Target, a DUF167 domain-containing protein from Rubrobacter: MDEGFLLEAGDGGTLLRVHVSPGSGRSRIAGSYGGNALKVRVGAPPTQGRANAELRRFVAGLLGMKPSDVELVRGSSAREKVLFLKGVEPEGVAGAFDEYLRGG
Starting binder, an 85-residue minibinder: DYFRRLRRSPRIREIIREYRRRLRERRPRELREEGRAFREELRAAMREVLGPDAPQTPEEQDQLARQYALNQYLELLLLRFFQNQ

Predicted complex (target, then binder):
């Protein structure tokens, strides 16, 4: 049973829990899932690797980071995933989400 | 495992429930001000709930409270933008 926070401080960055819903249309934040994960709709086929690559691209773009700084550390073949966001603190990530939601 | 213990505490749940009630009717900008007062109250409650099992330093205790409060803020923010889908 996974009981962590949506955002957690990690060594040298931030861990982000996501729940991925593949689909047609643009990638976007779609809400929260289970009270401890960010629900993200990923605009990519549900095929192996394509959804993961698009998720990393989307999150990196949202944070102003390179995709290589967004590491998928858990759940490569699961809908529930954990990303490690290099070089950013949880408060900075939350601020970026706040800006995204207000701008979008 | 601080997350589980804090979630089980009736005192922490009541603070969170009251915070969520107050913030349902507010705009995201107003959440930042309410968040500070909320974090101070939460910090004090966490120290009492965790007692001798709290992180060794007050600074680590404050970090845990900030992390918990930050995640509660995000949940409320997400609920406000996606509540009436």

The site on the target combines two strands (residues 7 to 9 and 29 to 38, with a loop at Gly35), the loop from Glu3 to Leu6, and helical residues from Pro90 to Arg102. Greasy side chains such as Phe5, Leu7, Leu38, Ala94, Phe97 and Leu101 lie among acidic ones: Glu3, Glu8, Glu89, Glu91 and Asp98. The binder covers this surface mainly with its helix 4, helped by the start of helix 1. Every structure and every verdict below is a model's prediction; nothing here has been measured. Each round makes two swaps in the reference, the best design so far.

## Round 1: E75Q/L78E

In this model, E75Q/L78E appears to leave the binder much worse at binding the target, so the starting design stays the reference. Both positions are on helix 4. In the reference, Glu75 hydrogen-bonds to the target's Ser32, and Leu78 packs against Gly31, Ser32 and Leu38. The new side chains have no reliably predicted placement. A likely reason is that L78E puts a charge where a greasy side chain met Leu38, though the round cannot separate the two swaps.

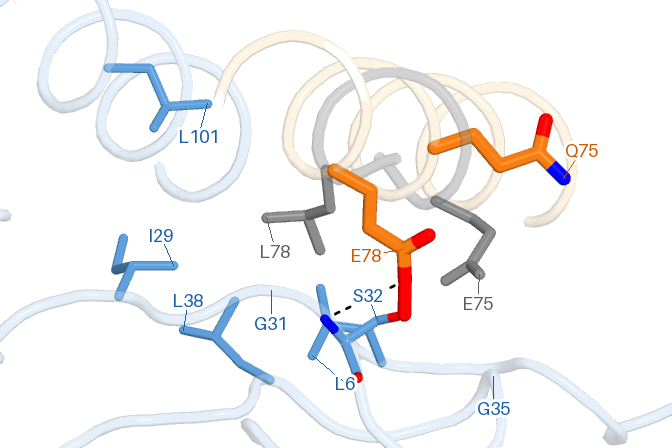
Close-up of E75Q/L78E, with the old side chains in gray, the new ones in orange and target residues including Gly31, Ser32 and Leu38 in blue. These views use one predicted model apiece and draw its polar contacts as dashes; the text follows the consensus of the predictions, so the two can differ.

## Round 2: F81M/F82L

The short version for F81M/F82L: likely worse binding, and the reference is unchanged. These neighbors sit near the end of helix 4. Phe81 packs on the target's Leu101 and Arg102, while Phe82 covers Ile29, Ala30, Gly31 and Leu101. The model again gives no trustworthy position for the replacements. Both swaps keep a hydrophobic side chain but remove an aromatic ring, which may cost contact area; which one matters more is unresolved.

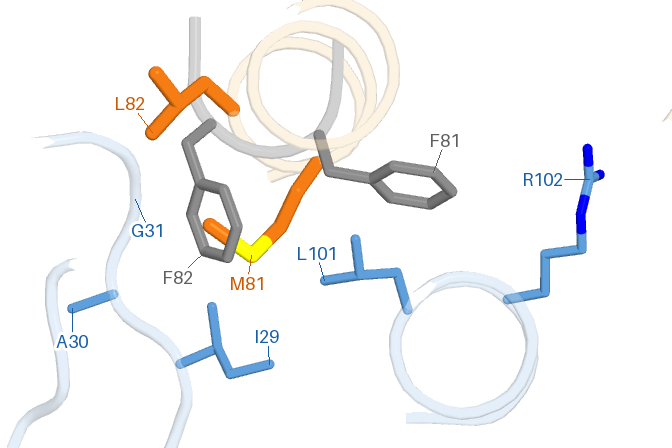
Close-up of F81M/F82L beside the target's Ile29, Ala30, Gly31, Leu101 and Arg102.

## Round 3: L70I/F82E

Relative to the reference, L70I/F82E seems to favor complex formation with the target, and it becomes the new reference. On helix 4, Ile70 keeps Leu70's packing on the target's Pro90 and Glu91 but loses Ala94. Glu82 gives up most of Phe82's greasy contacts, keeps Gly31, and gains a hydrogen bond to the backbone of Ser32. A polar side chain may suit this strand better than a ring does, although L70I came along with it.

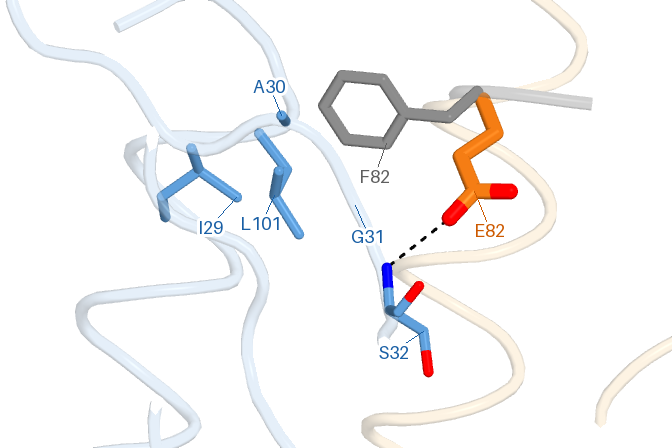
Close-up of F82E near the target's Ile29, Ala30, Gly31, Ser32 and Leu101.

## Round 4: E30D/L74V

The predicted effect of E30D/L74V on the target is a probable improvement, and both swaps are carried forward. Residue 30, in a binder loop, has no steady target contact before or after. On helix 4, Leu74 packs on the target's Leu7, Ala94 and Phe97; the smaller Val74 packs on Leu6 and Ala94. Elsewhere, Arg27 now packs on Arg102 and Leu31 on Glu91, while Glu75 loses its bond to Ser32. Valine evidently still fits this greasy patch, but the contacts do not settle why the design gains.

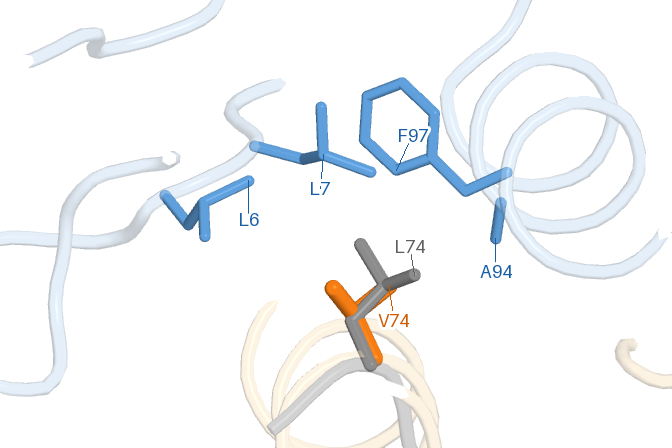
Close-up of L74V against the target's Leu6, Leu7, Ala94 and Phe97.

## Round 5: M46F/Q63H

In this model, M46F/Q63H appears to leave the binder better at binding the target, and it becomes the reference. Residue 46, on helix 3, does not touch the target with either side chain. At the start of helix 4, Gln63 only grazes the target's Ala9, whereas His63 packs on it and hydrogen-bonds to Glu8. Histidine's polar ring plausibly suits an acidic neighbor. Against that, Arg32 loses its salt bridge with Glu89, and M46F may contribute in ways the interface does not show.

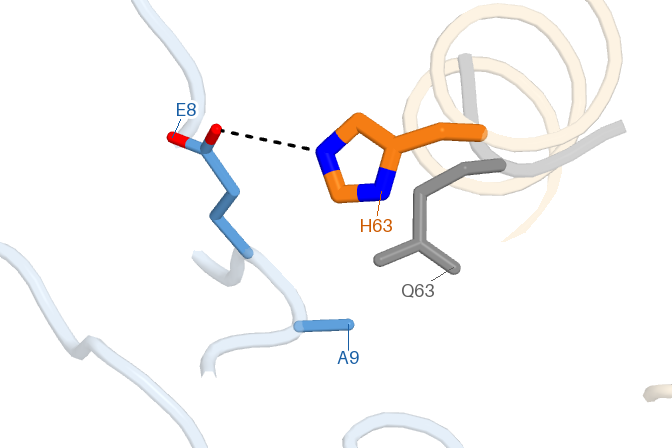
Close-up of Q63H with the target's Glu8 and Ala9.

## Round 6: F3Y/E25R

The short version for F3Y/E25R: likely worse binding, so the reference stands. On helix 1, Tyr3 packs on the target's Glu3 and Phe5 just as Phe3 did. Residue 25, on helix 2, has no steady contact in either form. Arg32 recovers its salt bridge with Glu89, but His63 loses its hydrogen bond to Glu8. That loss may matter, yet the contacts do not clearly explain the result.

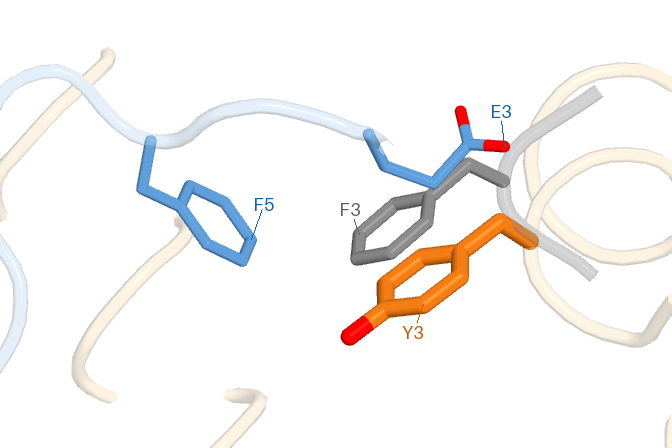
Close-up of F3Y at the target's Glu3 and Phe5.

## Round 7: F3Y/I16S

Relative to the reference, F3Y/I16S seems to favor complex formation with the target, and it is carried forward. Tyr3 returns with a different partner and now packs on the target's Phe5 and Asn36, where Phe3 met Glu3 and Phe5. Tyrosine offers both a ring for Phe5 and a polar group that may suit Asn36. Residue 16, on helix 2, stays clear of the target. Arg32 regains its salt bridge with Glu89, and Gln67 gains a hydrogen bond to the backbone of Leu7; His63 again loses Glu8. Since F3Y fared differently in the previous round, its partner swap evidently matters.

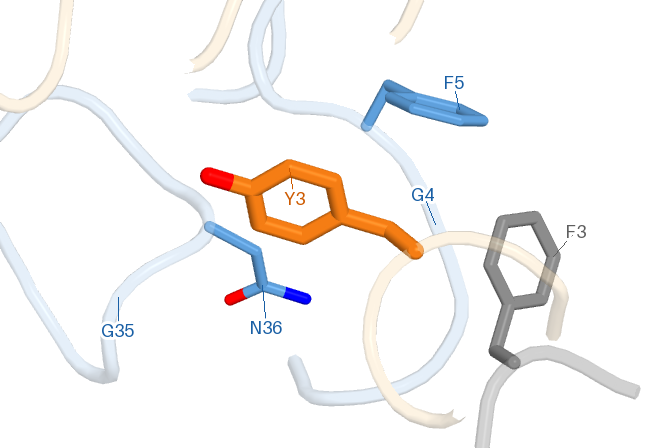
Close-up of F3Y near the target's Gly4, Phe5, Gly35 and Asn36, with the old binder laid onto the new pose.

## Round 8: L77V/E82R

The predicted effect of L77V/E82R on the target is a probable impairment, and the reference is kept. Both residues are on helix 4. Leu77 packs on the target's Phe97 and Asp98; the shorter Val77 reaches only Asp98. Glu82 packs on Gly31 and hydrogen-bonds to Ser32, including its backbone, while Arg82 has no steady contact at all. Losing the polar link to Ser32 is a likely cost, but L77V may share the blame.

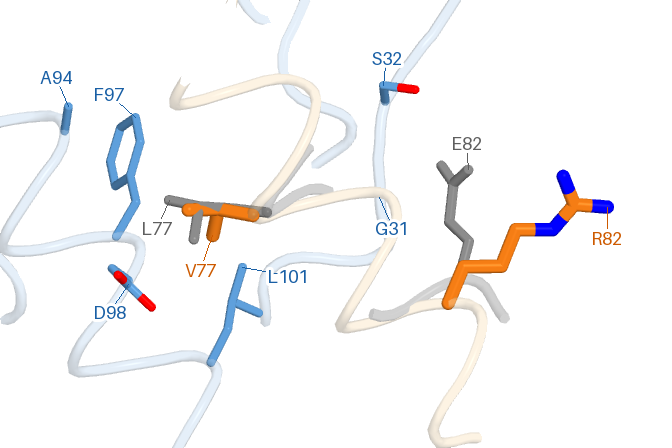
Close-up of L77V/E82R around the target's Gly31, Ser32, Phe97, Asp98 and Leu101.

## Round 9: Y3L/E82D

In this model, Y3L/E82D appears to leave the binder much worse at binding the target, and the reference does not move. On helix 1, Leu3 still packs on the target's Phe5 but drops Asn36. On helix 4, Asp82 merely brushes Ala30 and Gly31, without Glu82's hydrogen bonds to Ser32. Aspartate has the same charge on a shorter side chain, so reach may be the difference. The damage cannot be divided between the two positions.

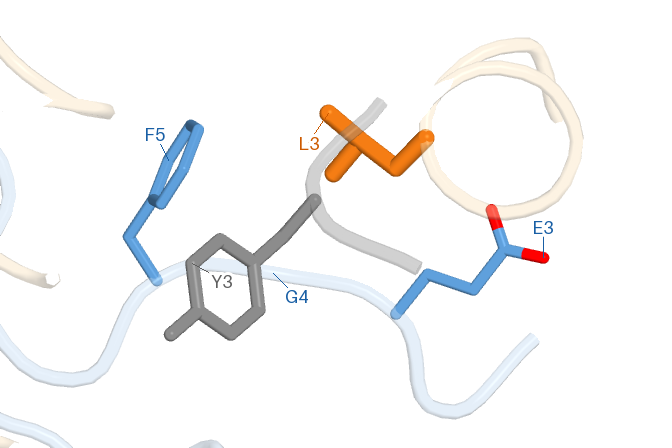
Close-up of Y3L near the target's Glu3, Gly4 and Phe5, with the old binder laid onto the new pose.

## Round 10: L78Y/F81L

The short version for L78Y/F81L: likely much worse binding, with no change of reference. On helix 4, Tyr78 packs on the same target residues as Leu78: Gly31, Ser32 and Leu38. Phe81 packs on Ala30, Gly31 and Leu101, but Leu81 keeps only Leu101. The smaller, non-aromatic side chain may cover too little here, although the bulkier, more polar Tyr78 could also be at fault.

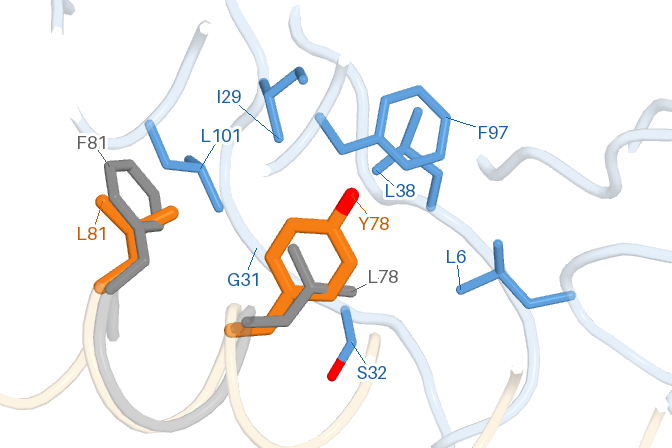
Close-up of L78Y/F81L by the target's Gly31, Ser32, Leu38 and Leu101.

## Round 11: R27Q/Q67F

Relative to the reference, R27Q/Q67F seems to disfavor complex formation with the target strongly, and it is set aside. In a binder loop, Arg27 packs on the target's Arg102 despite their like charges; Gln27 hardly reaches it. On helix 4, Phe67 keeps Gln67's packing on Phe5, Glu8 and Ala9 and adds Leu7 and Pro90. It cannot, however, make Gln67's hydrogen bonds to the backbone of Leu7 and Ala9, a plausible cost. Arg32 also loses its salt bridges with Glu89 and Glu91.

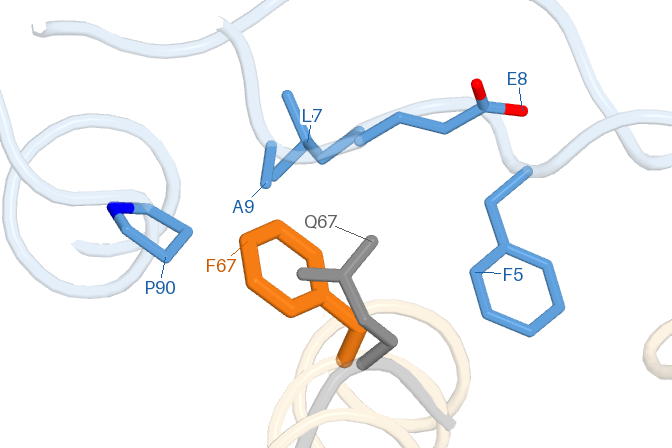
Close-up of Q67F among the target's Phe5, Leu7, Glu8, Ala9 and Pro90.

## Round 12: R27Q/F81L

The predicted effect of R27Q/F81L on the target is a probable, and large, impairment; the reference holds. Gln27 has no steady contact, so the packing on the target's Arg102 is gone. Leu81 packs on Ile29, Ala30 and Leu101, having traded Gly31 for Ile29. With comparable contacts at position 81, the loss of the aromatic ring remains only a possible reason, and R27Q may contribute.

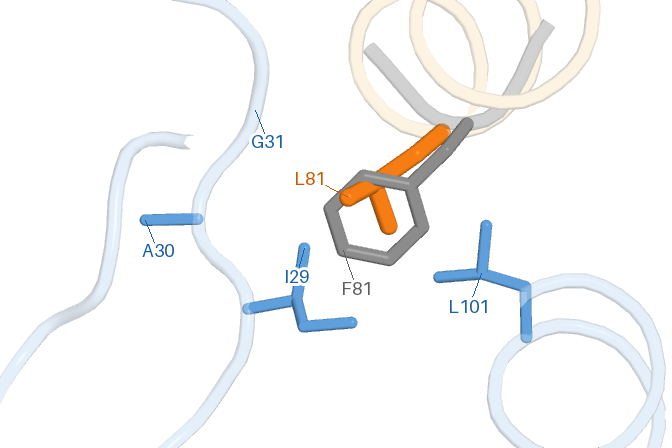
Close-up of F81L by the target's Ile29, Ala30, Gly31 and Leu101.

## Round 13: R27Q/N71Y

In this model, R27Q/N71Y appears to leave the binder worse at binding the target, and the reference remains. This time Gln27 packs on the target's Arg102 and hydrogen-bonds to it. On helix 4, Asn71 packs on Phe5 and hydrogen-bonds to the backbone of Leu6 and Leu7; Tyr71 keeps only the packing. Those lost polar contacts are a plausible cause, though R27Q is not cleared.

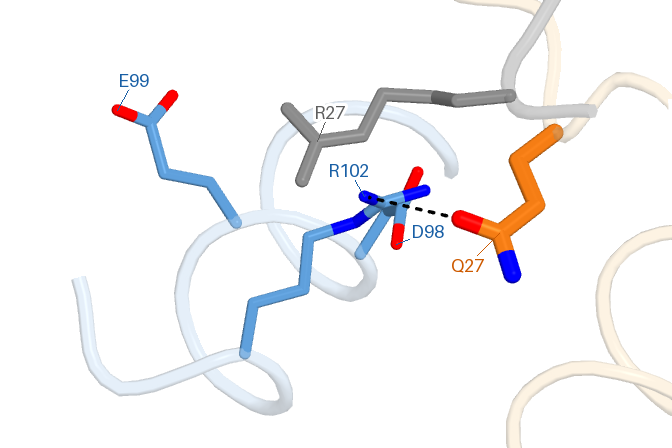
Close-up of R27Q near the target's Asp98, Glu99 and Arg102.

## Round 14: L64S/Y73N

The short version for L64S/Y73N: likely much worse binding, so the reference is retained. On helix 4, Leu64 packs on the target's Phe5, and Tyr73 packs on Ala94 and Asp98 while hydrogen-bonding to Asp98. Neither Ser64 nor Asn73 makes a steady contact. Both replacements are smaller, which probably leaves part of the surface uncovered, but their shares are unknown.

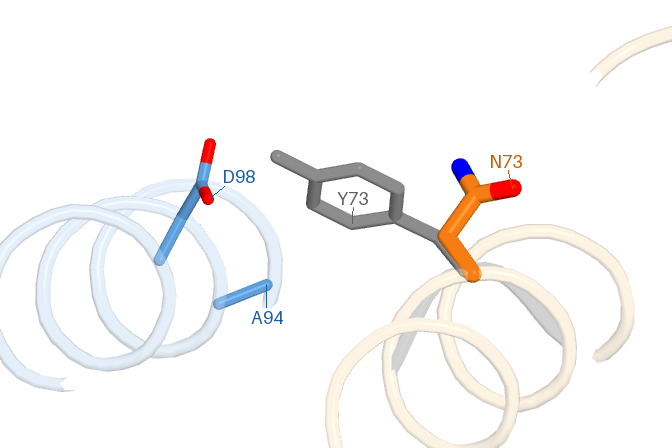
Close-up of Y73N beside the target's Ala94 and Asp98.

## Round 15: L64I/Q67E

Relative to the reference, L64I/Q67E seems to leave complex formation with the target about unaffected, so the reference is not replaced. On helix 4, Ile64 loses Leu64's packing on the target's Phe5. Glu67 still packs on Phe5 and Glu8 and hydrogen-bonds to the backbone of Ala9, but gives up the bond to Leu7. Glutamate is close to glutamine in size, which may be why much of the contact survives.

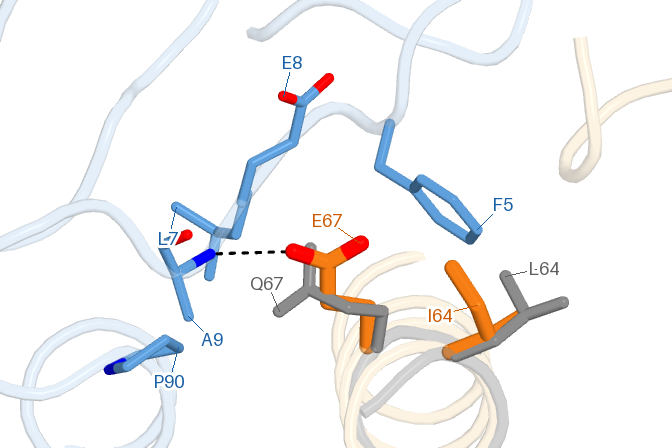
Close-up of L64I/Q67E around the target's Phe5, Leu7, Glu8, Ala9 and Pro90.

## Round 16: Q67H/L77Y

The predicted effect of Q67H/L77Y on the target is a probable impairment, and the reference stays. On helix 4, His67 keeps the packing on the target's Phe5, Glu8 and Ala9 and adds Pro90, but loses the hydrogen bond to the backbone of Leu7. Tyr77 touches more than Leu77 did, adding Ala94 and Leu101 to Phe97 and Asp98. The added contacts do not explain the decline; a bulkier side chain may fit poorly.

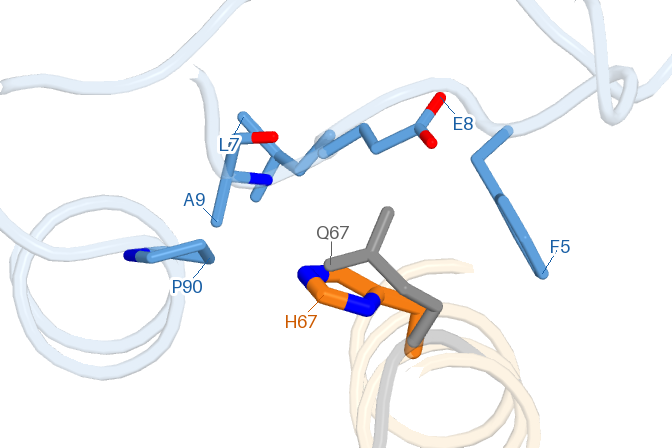
Close-up of Q67H near the target's Phe5, Leu7, Glu8, Ala9 and Pro90.

## The final design and what the target wants

The best design is the reference set in round 7, which is predicted to bind far better than the starting binder: DYYRRLRRSPRIREISREYRRRLRERRPRDLREEGRAFREELRAAFREVLGPDAPQTPEEQDHLARQYAINQYVELLLLRFEQNQ

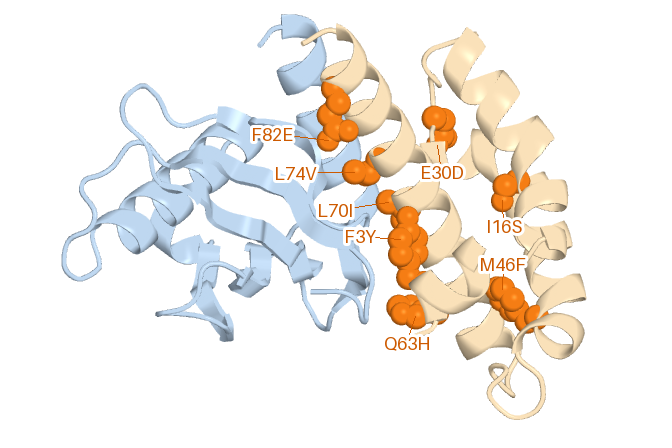
The whole final complex, target in pale blue and binder in pale orange, with the side chains that differ from the start as orange spheres.

The predictions favor a helix 4 that is greasy where it meets the target's hydrophobic residues and polar where it meets strand backbone. Leucine at 77 and 78, valine at 74 and phenylalanine at 81 serve the first need. Every replacement tried at 77, 78 or 81 came out worse, though always alongside another swap.

For the second, glutamate at 82 looks best matched to Ser32: phenylalanine was displaced, and arginine and aspartate lost the bonds. Asparagine at 71 and glutamine at 67 also reach strand or loop backbone. Position 67 seems to tolerate glutamate, while the rounds with phenylalanine and histidine fared worse.

At the edges, tyrosine at 3 suits Phe5 and Asn36, and tyrosine at 73 suits Ala94 and Asp98. Arginines at 32 and 66 answer the acidic pair Glu89 and Glu91, although neither was itself varied. Arginine at 27 is worth keeping provisionally, since all three rounds that removed it lost ground. The case for histidine at 63 is weaker, because its bond to Glu8 comes and goes.

What to avoid, on these predictions, is a charge at 78, a shortened side chain at 82, or extra bulk at 67 or 77 bought for contact alone. Swaps away from the interface, at 16, 25, 30 and 46, remain unexplained by contacts.